Scientist: The target is an ACT domain-containing protein from Demequina, possibly a single domain of it: MSTITQRWFAFIEVEDRSGASAALTGVFSERGVSFGSVSTLDVHDGRGTMSVEFAASERLAQVLVRTLERLAVVVSVALVRADDAGVRAVAVLTGIPSEPEVPAEVSVHRHDDAAGGITMLVGPLPSVSAAVAELRPRGATVQALTVLPPR

The starting minibinder is: MKKPLNVNSIIRLDNGKIYILSKNKKDGKISFVLIVLSKKSVKIYEKETFEEYKKLLKKLAKKNLKDKDDKRKLDFSLDLIEVIDKLLKS

In silico complex, binder last:
Amino acid sequence: MSTITQRWFAFIEVEDRSGASAALTGVFSERGVSFGSVSTLDVHDGRGTMSVEFAASERLAQVLVRTLERLAVVVSVALVRADDAGVRAVAVLTGIPSEPEVPAEVSVHRHDDAAGGITMLVGPLPSVSAAVAELRPRGATVQALTVLPPR
Amino acid sequence: MKKPLNVNSIIRLDNGKIYILSKNKKDGKISFVLIVLSKKSVKIYEKETFEEYKKLLKKLAKKNLKDKDDKRKLDFSLDLIEVIDKLLKS
């Protein structure tokens, strides 16, 4: 296994009950691994899906996965490299008053009821990230960024 | 990590609405945001402290959410945001 630090996503299916979030985050903090981002997407049939972005060597990432899998609240863990071509993202933005220019592979969905409206960007993670980076200096605030596992 | 930490939850409710919960930092100030999406409208709420945010969400859930499963979804998301908020302060 490589000792070079890489970026990862862990897609974790957990039981929806008290203490799950603390148990999950404790696995990372105990090992001194800090988060890049943490999100949940949905809760269905008593289960939630979380994505956790982190940096670690492959060896450490595998240790974290095995530790997570031993938690009673964890149903499954999928470990994916952050540069995997199949990783997609959903970004929810405020502060964008009109339809933005984005890469062709990024879908734009807008609700204009609120001041400045809500803009959602959906597409490959690198493309969504690039679009967000262009929009932040223009006043965009990222309210949510969630990552979807490869199909 | 060079990227800003982003802590959020996107919840699809059985009543057809989408709740987006987030903790953000802008202009050096931390805020907790709730966005409520429905087919025809968007409502945005912002609070400066997690305690105010929690009170807002509990009030909205009591008033607007009848489904036990929808309440559980909200509680799960609030717990995550609370845990991460505490970790960032330590």

Colleague: Every structure here is computed rather than measured, as is every judgment that a change strengthens, weakens or preserves binding.

Scientist: The first step is V33T. The binder's Val33, on its third strand, rests against the target's Gln143. Is binding predicted to stay intact?

Colleague: Yes, essentially untouched. Threonine, similar to valine in shape, hydrogen-bonds to Gln143, but with no net benefit. The starting design remains the template, the best so far, on which each substitution is made.

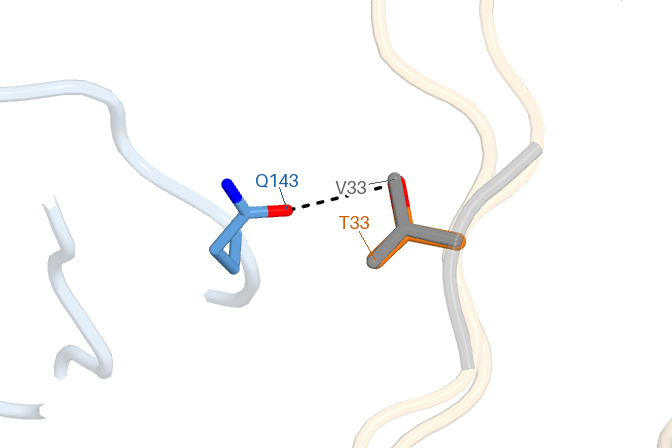
V33T beside the target's Gln143, with the old side chain gray, the new one orange and target residues blue. The close-ups each come from a single predicted structure, whose polar contacts are dashed; the discussion ignores those that don't recur across predictions.

Scientist: K40L changes a binder loop lysine that grazes the target's Asp113. Is it a predicted improvement on the template?

Colleague: No, roughly equal, so it is not kept. Leucine makes no steady target contact, and the lysine's charge probably contributed little.

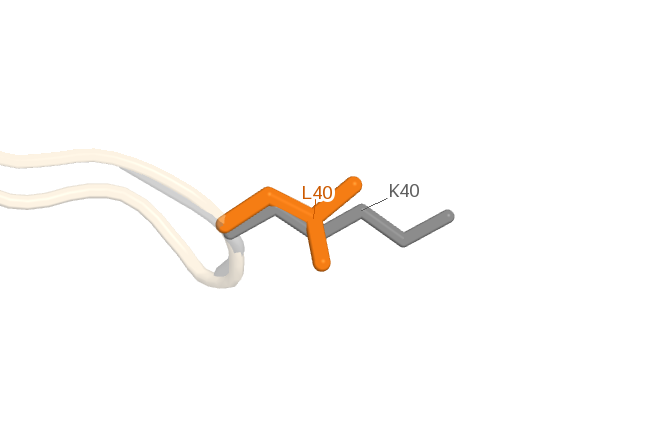
K40L, with no target residue near enough to draw.

Scientist: The binder's Met1 lies against the target's Phe35, Gly36, Phe54 and Ala55. Does M1G gain or lose predicted affinity?

Colleague: Neither; it is conserved, and the template stands. Glycine gives up those contacts, which suggests that this chain end is no real anchor.

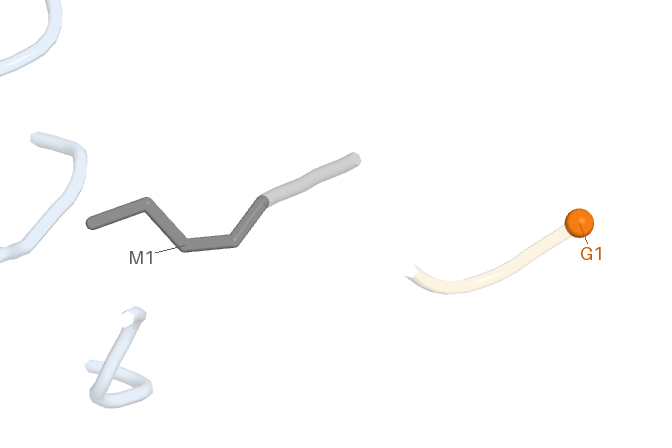
M1G, with the old binder laid onto the new pose and no target residue close enough to show.

Scientist: The binder's Leu5, just before its first strand, touches the target's Ser37. Does L5V reduce predicted affinity?

Colleague: No, affinity seems to increase, and this becomes the template. Val5 sits against the target's Phe35, plausibly a better partner for a hydrophobic side chain than serine. The binder's Leu37 also meets the target's His111, while binder Met1 leaves target Phe35 and binder Leu87 leaves target Thr25.

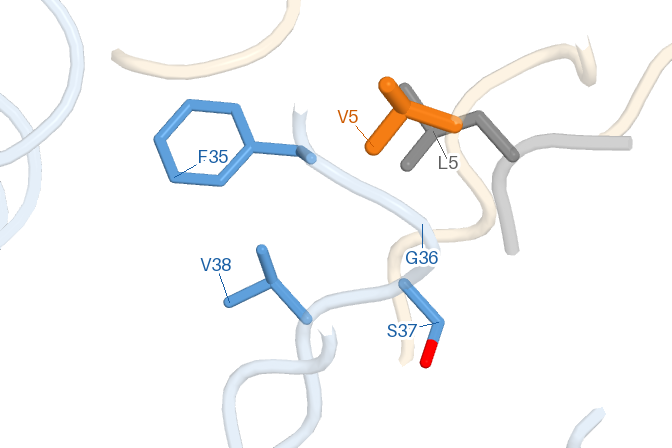
L5V with the target's Phe35, Gly36, Ser37 and Val38.

Scientist: The binder's Val33 now only brushes the target's Gln143. Does V33S leave predicted binding intact?

Colleague: No, it impairs it, so valine stays. Serine brushes Gln143 too, but the binder's Leu37 and Ile84 lose the target's His111 and Thr25, respectively. Since threonine was tolerated, the branched shape, which suits strands, may matter more than polarity.

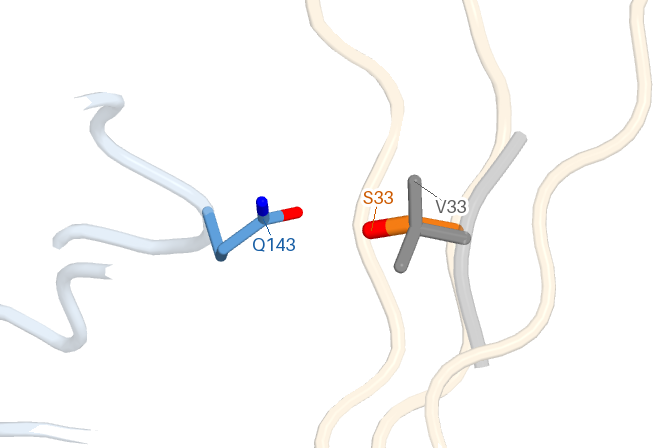
V33S next to the target's Gln143.

Scientist: K39S replaces a binder loop lysine with no steady target contact. Does the model rate it above the template?

Colleague: No, about level, and it is set aside. Serine just reaches the target's His111, and small contact gains and losses elsewhere apparently cancel.

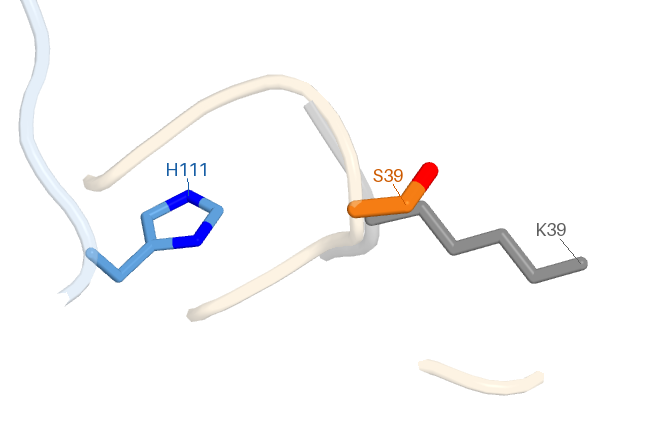
K39S near the target's His111.

Scientist: Ile84, on the binder's second helix, leans on the target's Thr25. Is I84F expected to gain or lose affinity?

Colleague: It loses predicted affinity and is dropped. The ring touches the target's Thr25, Phe35 and Val38, but the binder's Leu80 loses the target's Met50. The extra bulk may keep the helix from seating as well.

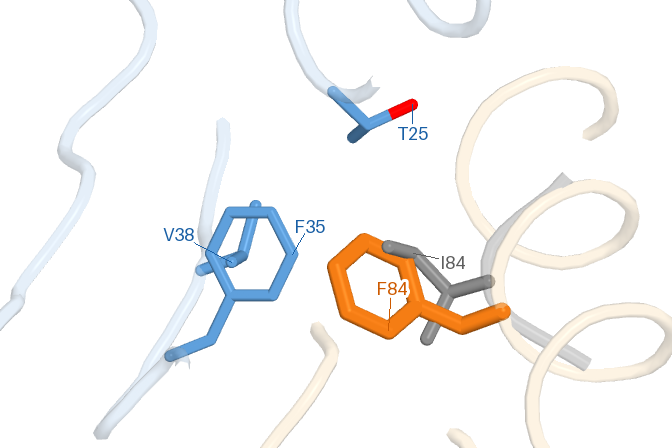
I84F among the target's Thr25, Phe35 and Val38.

Scientist: Lys26, on the binder's second strand, has no lasting target contact. Does K26R lower computed affinity?

Colleague: No, it seems steady, and the template is unchanged. Arginine reaches the target's Thr141 and hydrogen bonds appear elsewhere, while binder Ile84 loses target Thr25. Added contacts need not mean a better design.

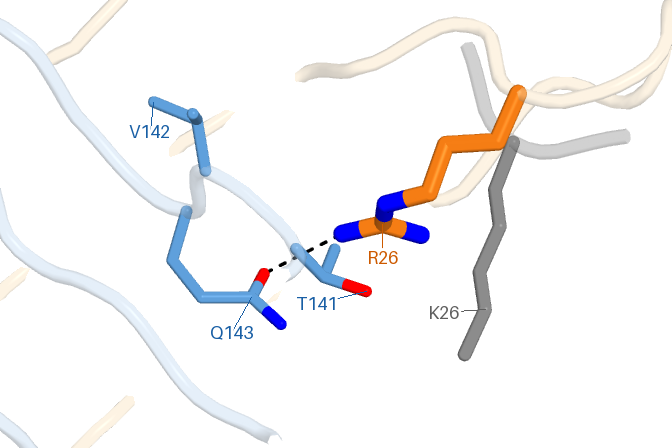
K26R with the target's Thr141, Val142 and Gln143.

Scientist: Next is P4K+I10L+F76L. The binder's Pro4 skims the target's Gly36, and its Ile10 touches the target's Thr146. Its Phe76, on the second helix, lies against the target's Val14, Asp16, Thr40, Val43 and Met50. Does binding hold up in the prediction?

Colleague: No, it is severely impaired, and the variant is discarded. No reliable bound arrangement emerges. Losing the broad aromatic ring is a plausible cause, but the substitutions cannot be separated.

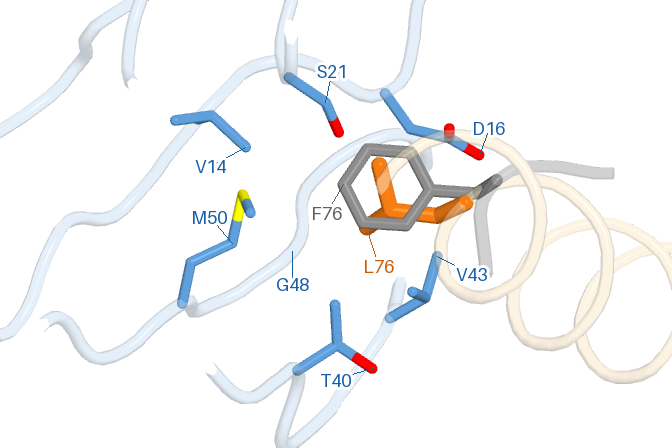
F76L with target residues including Val14, Thr40, Val43 and Met50.

Scientist: In N6D+K40I+K73I, the binder's Asn6 pairs backbone to backbone with the target's Val38, its Lys40 grazes the target's Asp113, and its Lys73 touches the target's Val43. Is this a predicted improvement?

Colleague: No, a large step backward, so none is kept. The model cannot place the binder with confidence. A negative charge on the pairing strand might be unwelcome, but no single substitution can be blamed.

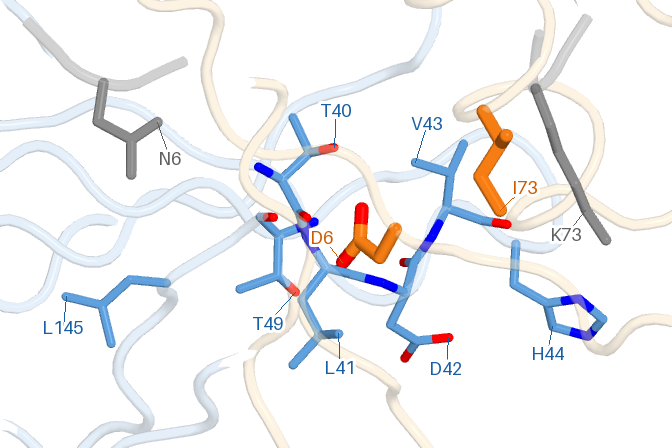
N6D and K73I, laid onto the earlier design's pose, with target residues including Thr40, Asp42 and Val43.

Scientist: Ser22, on the binder's second strand, hydrogen-bonds to the backbone of the target's Gln143. Which way does S22E move predicted affinity?

Colleague: Sharply down, so serine stays. Glutamate contacts the target's Gln143 and Ala144 and bonds to the Ala144 backbone instead, while binder Leu37 loses target His111. A long, charged side chain probably fits poorly where a small hydroxyl sufficed.

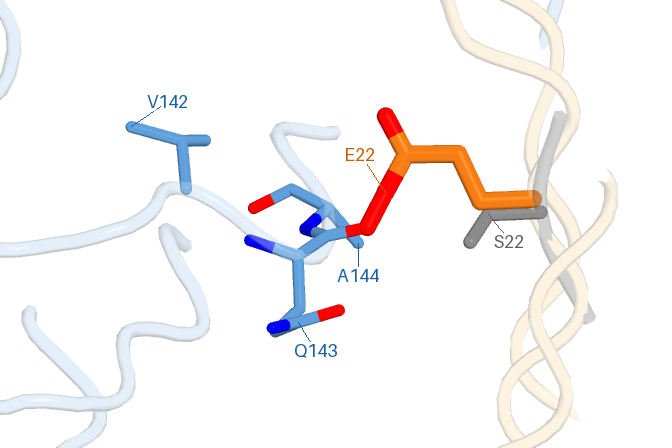
S22E against the target's Val142, Gln143 and Ala144.

Scientist: Asp69, on the binder's second helix, sits near the like charge of the target's Asp45. Does D69N reduce expected affinity?

Colleague: No, it seems steady, and the substitution is not adopted. Asparagine removes the like-charge pairing but makes no steady contact. Any repulsion was presumably mild.

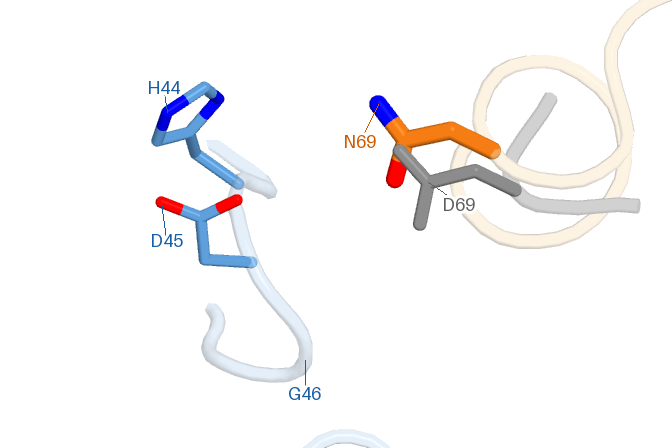
D69N near the target's His44, Asp45 and Gly46.

Scientist: K73L changes the binder's helix lysine that touches the target's Val43. Is binding predicted to survive?

Colleague: Yes, and it improves, giving a new template. Leucine contacts the target's Asp42 and Val43, and the binder's Asp69 settles against the target's Val43 and His44, though binder Phe76 loses target Asp16 and Met50. A nonpolar, helix-friendly side chain likely suits Val43. Isoleucine here was part of a failed combination, but was never tried alone.

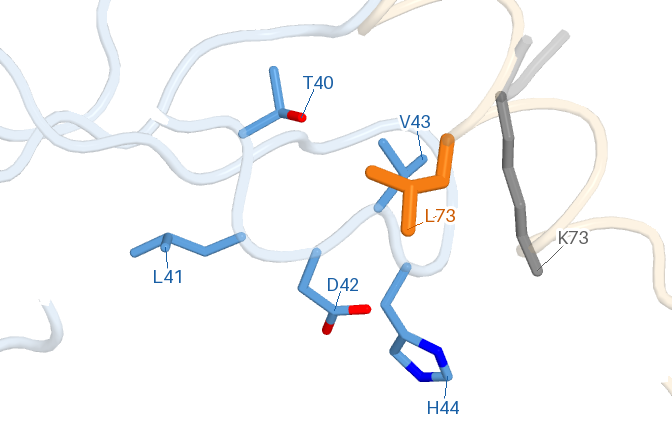
K73L along the target's Thr40 to His44.

Scientist: The binder's Phe76 now covers the target's Val14, Thr40, Val43 and Gly48. Is F76R modelled as better than the template?

Colleague: No, a step backward, so phenylalanine stays. Arginine shifts to the target's Asp16 and Arg17, forming a salt bridge with Asp16, and the binder's Asn8 loses its backbone pairing with the target's Thr40. The salt bridge apparently cannot repay leaving that largely nonpolar patch.

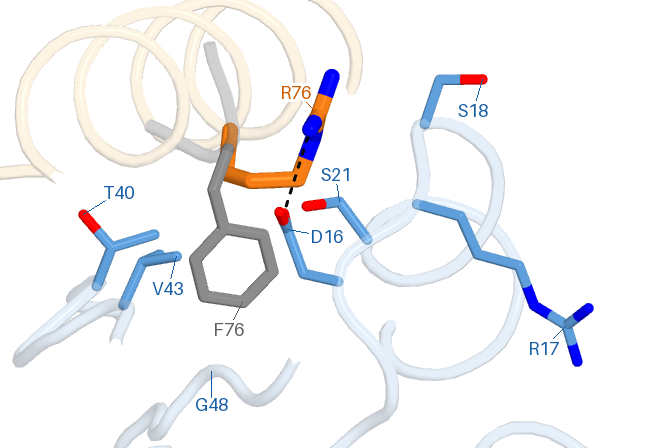
F76R with target residues including Asp16, Arg17, Thr40 and Val43.

Scientist: Now V33T+L80A+V83T. The binder's Val33 brushes the target's Gln143. On the binder's second helix, Leu80 contacts the target's Ser21, Val38 and Met50, and Val83 the target's Ser21, Ala22 and Thr25. Is predicted affinity gained or lost?

Colleague: It is gained, and this variant becomes the template. Thr33 and Thr83 keep their predecessors' partners, while Ala80 only skims the target's Ser21 and Thr40. On the binder's first strand, Val7 gains target Val38, Asn8 gains target Leu145 but loses a bond to target Ser39, and Ser9 bonds to the backbone of target Thr40. Less bulk on the helix may let that strand settle. V33T was neutral earlier, which hints at the helix substitutions, but neither is isolated.

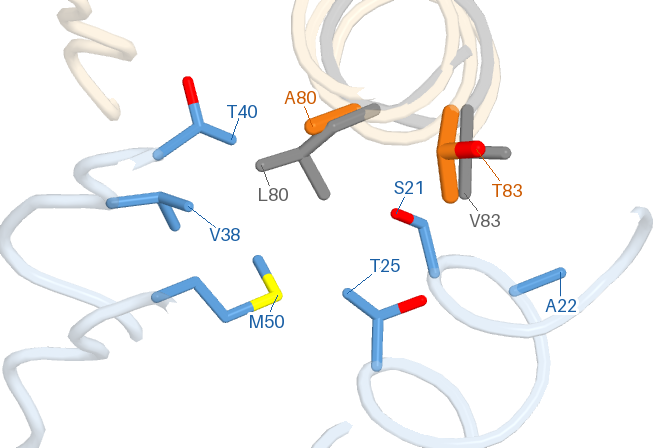
V83T and L80A with the target's Ser21, Ala22, Thr25, Val38, Thr40 and Met50.

Scientist: In S9D+D79Y+L87P, the binder's Ser9 hydrogen-bonds to the target's Thr40, its Asp79 bonds to the target's Ser21, and its Leu87 rests on the target's Phe35. Does predicted affinity fall?

Colleague: Yes, it seems to fall steeply, and the template stands. No trustworthy pose is found. Aspartate could disturb the strand's hydrogen bonds, tyrosine could crowd the interface and proline could break the helix, but their shares are unknown.

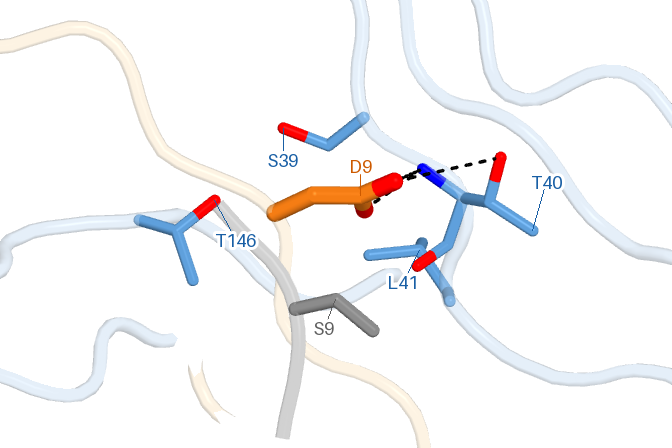
S9D with the target's Ser39, Thr40, Leu41 and Thr146.

Scientist: Lys2, in the binder's opening loop, makes no steady target contact. Does K2Y preserve computed binding?

Colleague: Yes, essentially unchanged, and it is not carried forward. Tyrosine finds no partner either. The binder's Asp79 loses its bond to the target's Ser21, at little apparent cost.

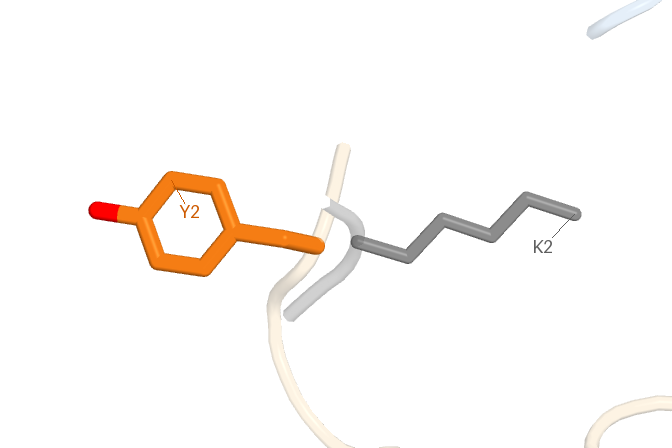
K2Y, with no target residue within drawing range.

Scientist: In N6S+I44K+F76L, the binder's Asn6 pairs with the backbone of the target's Val38, and its Ile44 lightly touches the target's Thr94 and Ile118. Its Phe76 spans the target's Val14, Thr40, Val43, Gly48, Thr49 and Met50. Is this predicted to beat the template?

Colleague: No, it is far worse, with no dependable pose, and is rejected. Both combinations containing F76L fail, consistent with a need for the ring. But so do both that alter binder Asn6, so the cause remains open.

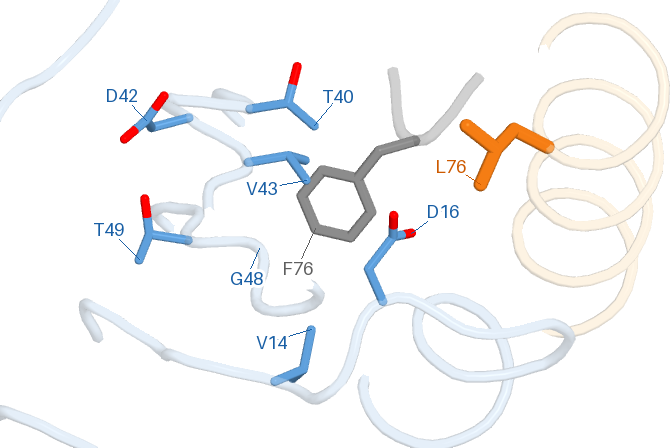
F76L, laid onto the earlier design's pose, with target residues including Val14, Thr40, Val43 and Thr49.

Scientist: Which design is best overall?

Colleague: The one carrying L5V+V33T+K73L+L80A+V83T, predicted to bind far better than the start, with a confidently modelled interface: MKKPVNVNSIIRLDNGKIYILSKNKKDGKISFTLIVLSKKSVKIYEKETFEEYKKLLKKLAKKNLKDKDDKRLLDFSLDAIETIDKLLKS

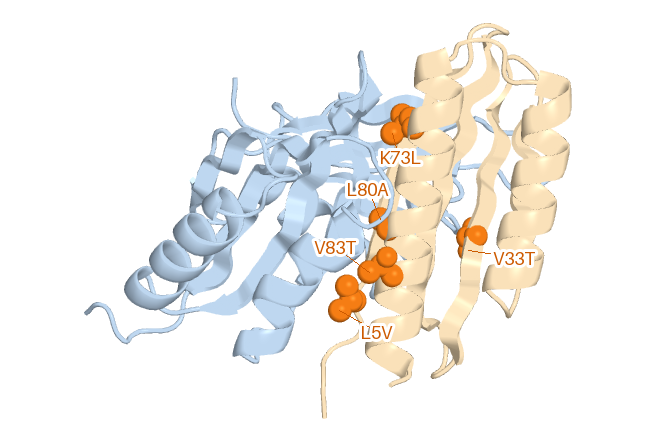
The whole final complex, target pale blue and binder pale orange, with side chains that differ from the start as orange spheres.

Scientist: What does this target want from a binder?

Colleague: The predictions favor a strand that pairs with the target's backbone at Val38 and Thr40, here through binder Asn6 and Asn8, with Ser9 adding hydrogen bonds. Beside it, they favor a small polar side chain at binder position 22 for the backbone of target Gln143, and a branched one, valine or threonine, at 33. The binder's Leu37, Ile35 and Val42 provide nonpolar cover around the target's His111 and Ile118, though they were never varied.

On the binder's helix, they favor phenylalanine at 76 over the target's Val14, Val43 and Met50, and leucine at 73 against the target's Val43. Alanine at 80 and threonine at 83 do well as part of a combination. Valine at binder position 5 suits the target's Phe35.

The things to avoid are glutamate at binder position 22, serine at 33, arginine at 76 and an aromatic ring at 84, even when they bring new contacts. Combinations that alter both the pairing strand and the helix contacts also look risky, while the single changes at binder positions 1, 2, 26, 39, 40 and 69 make little predicted difference.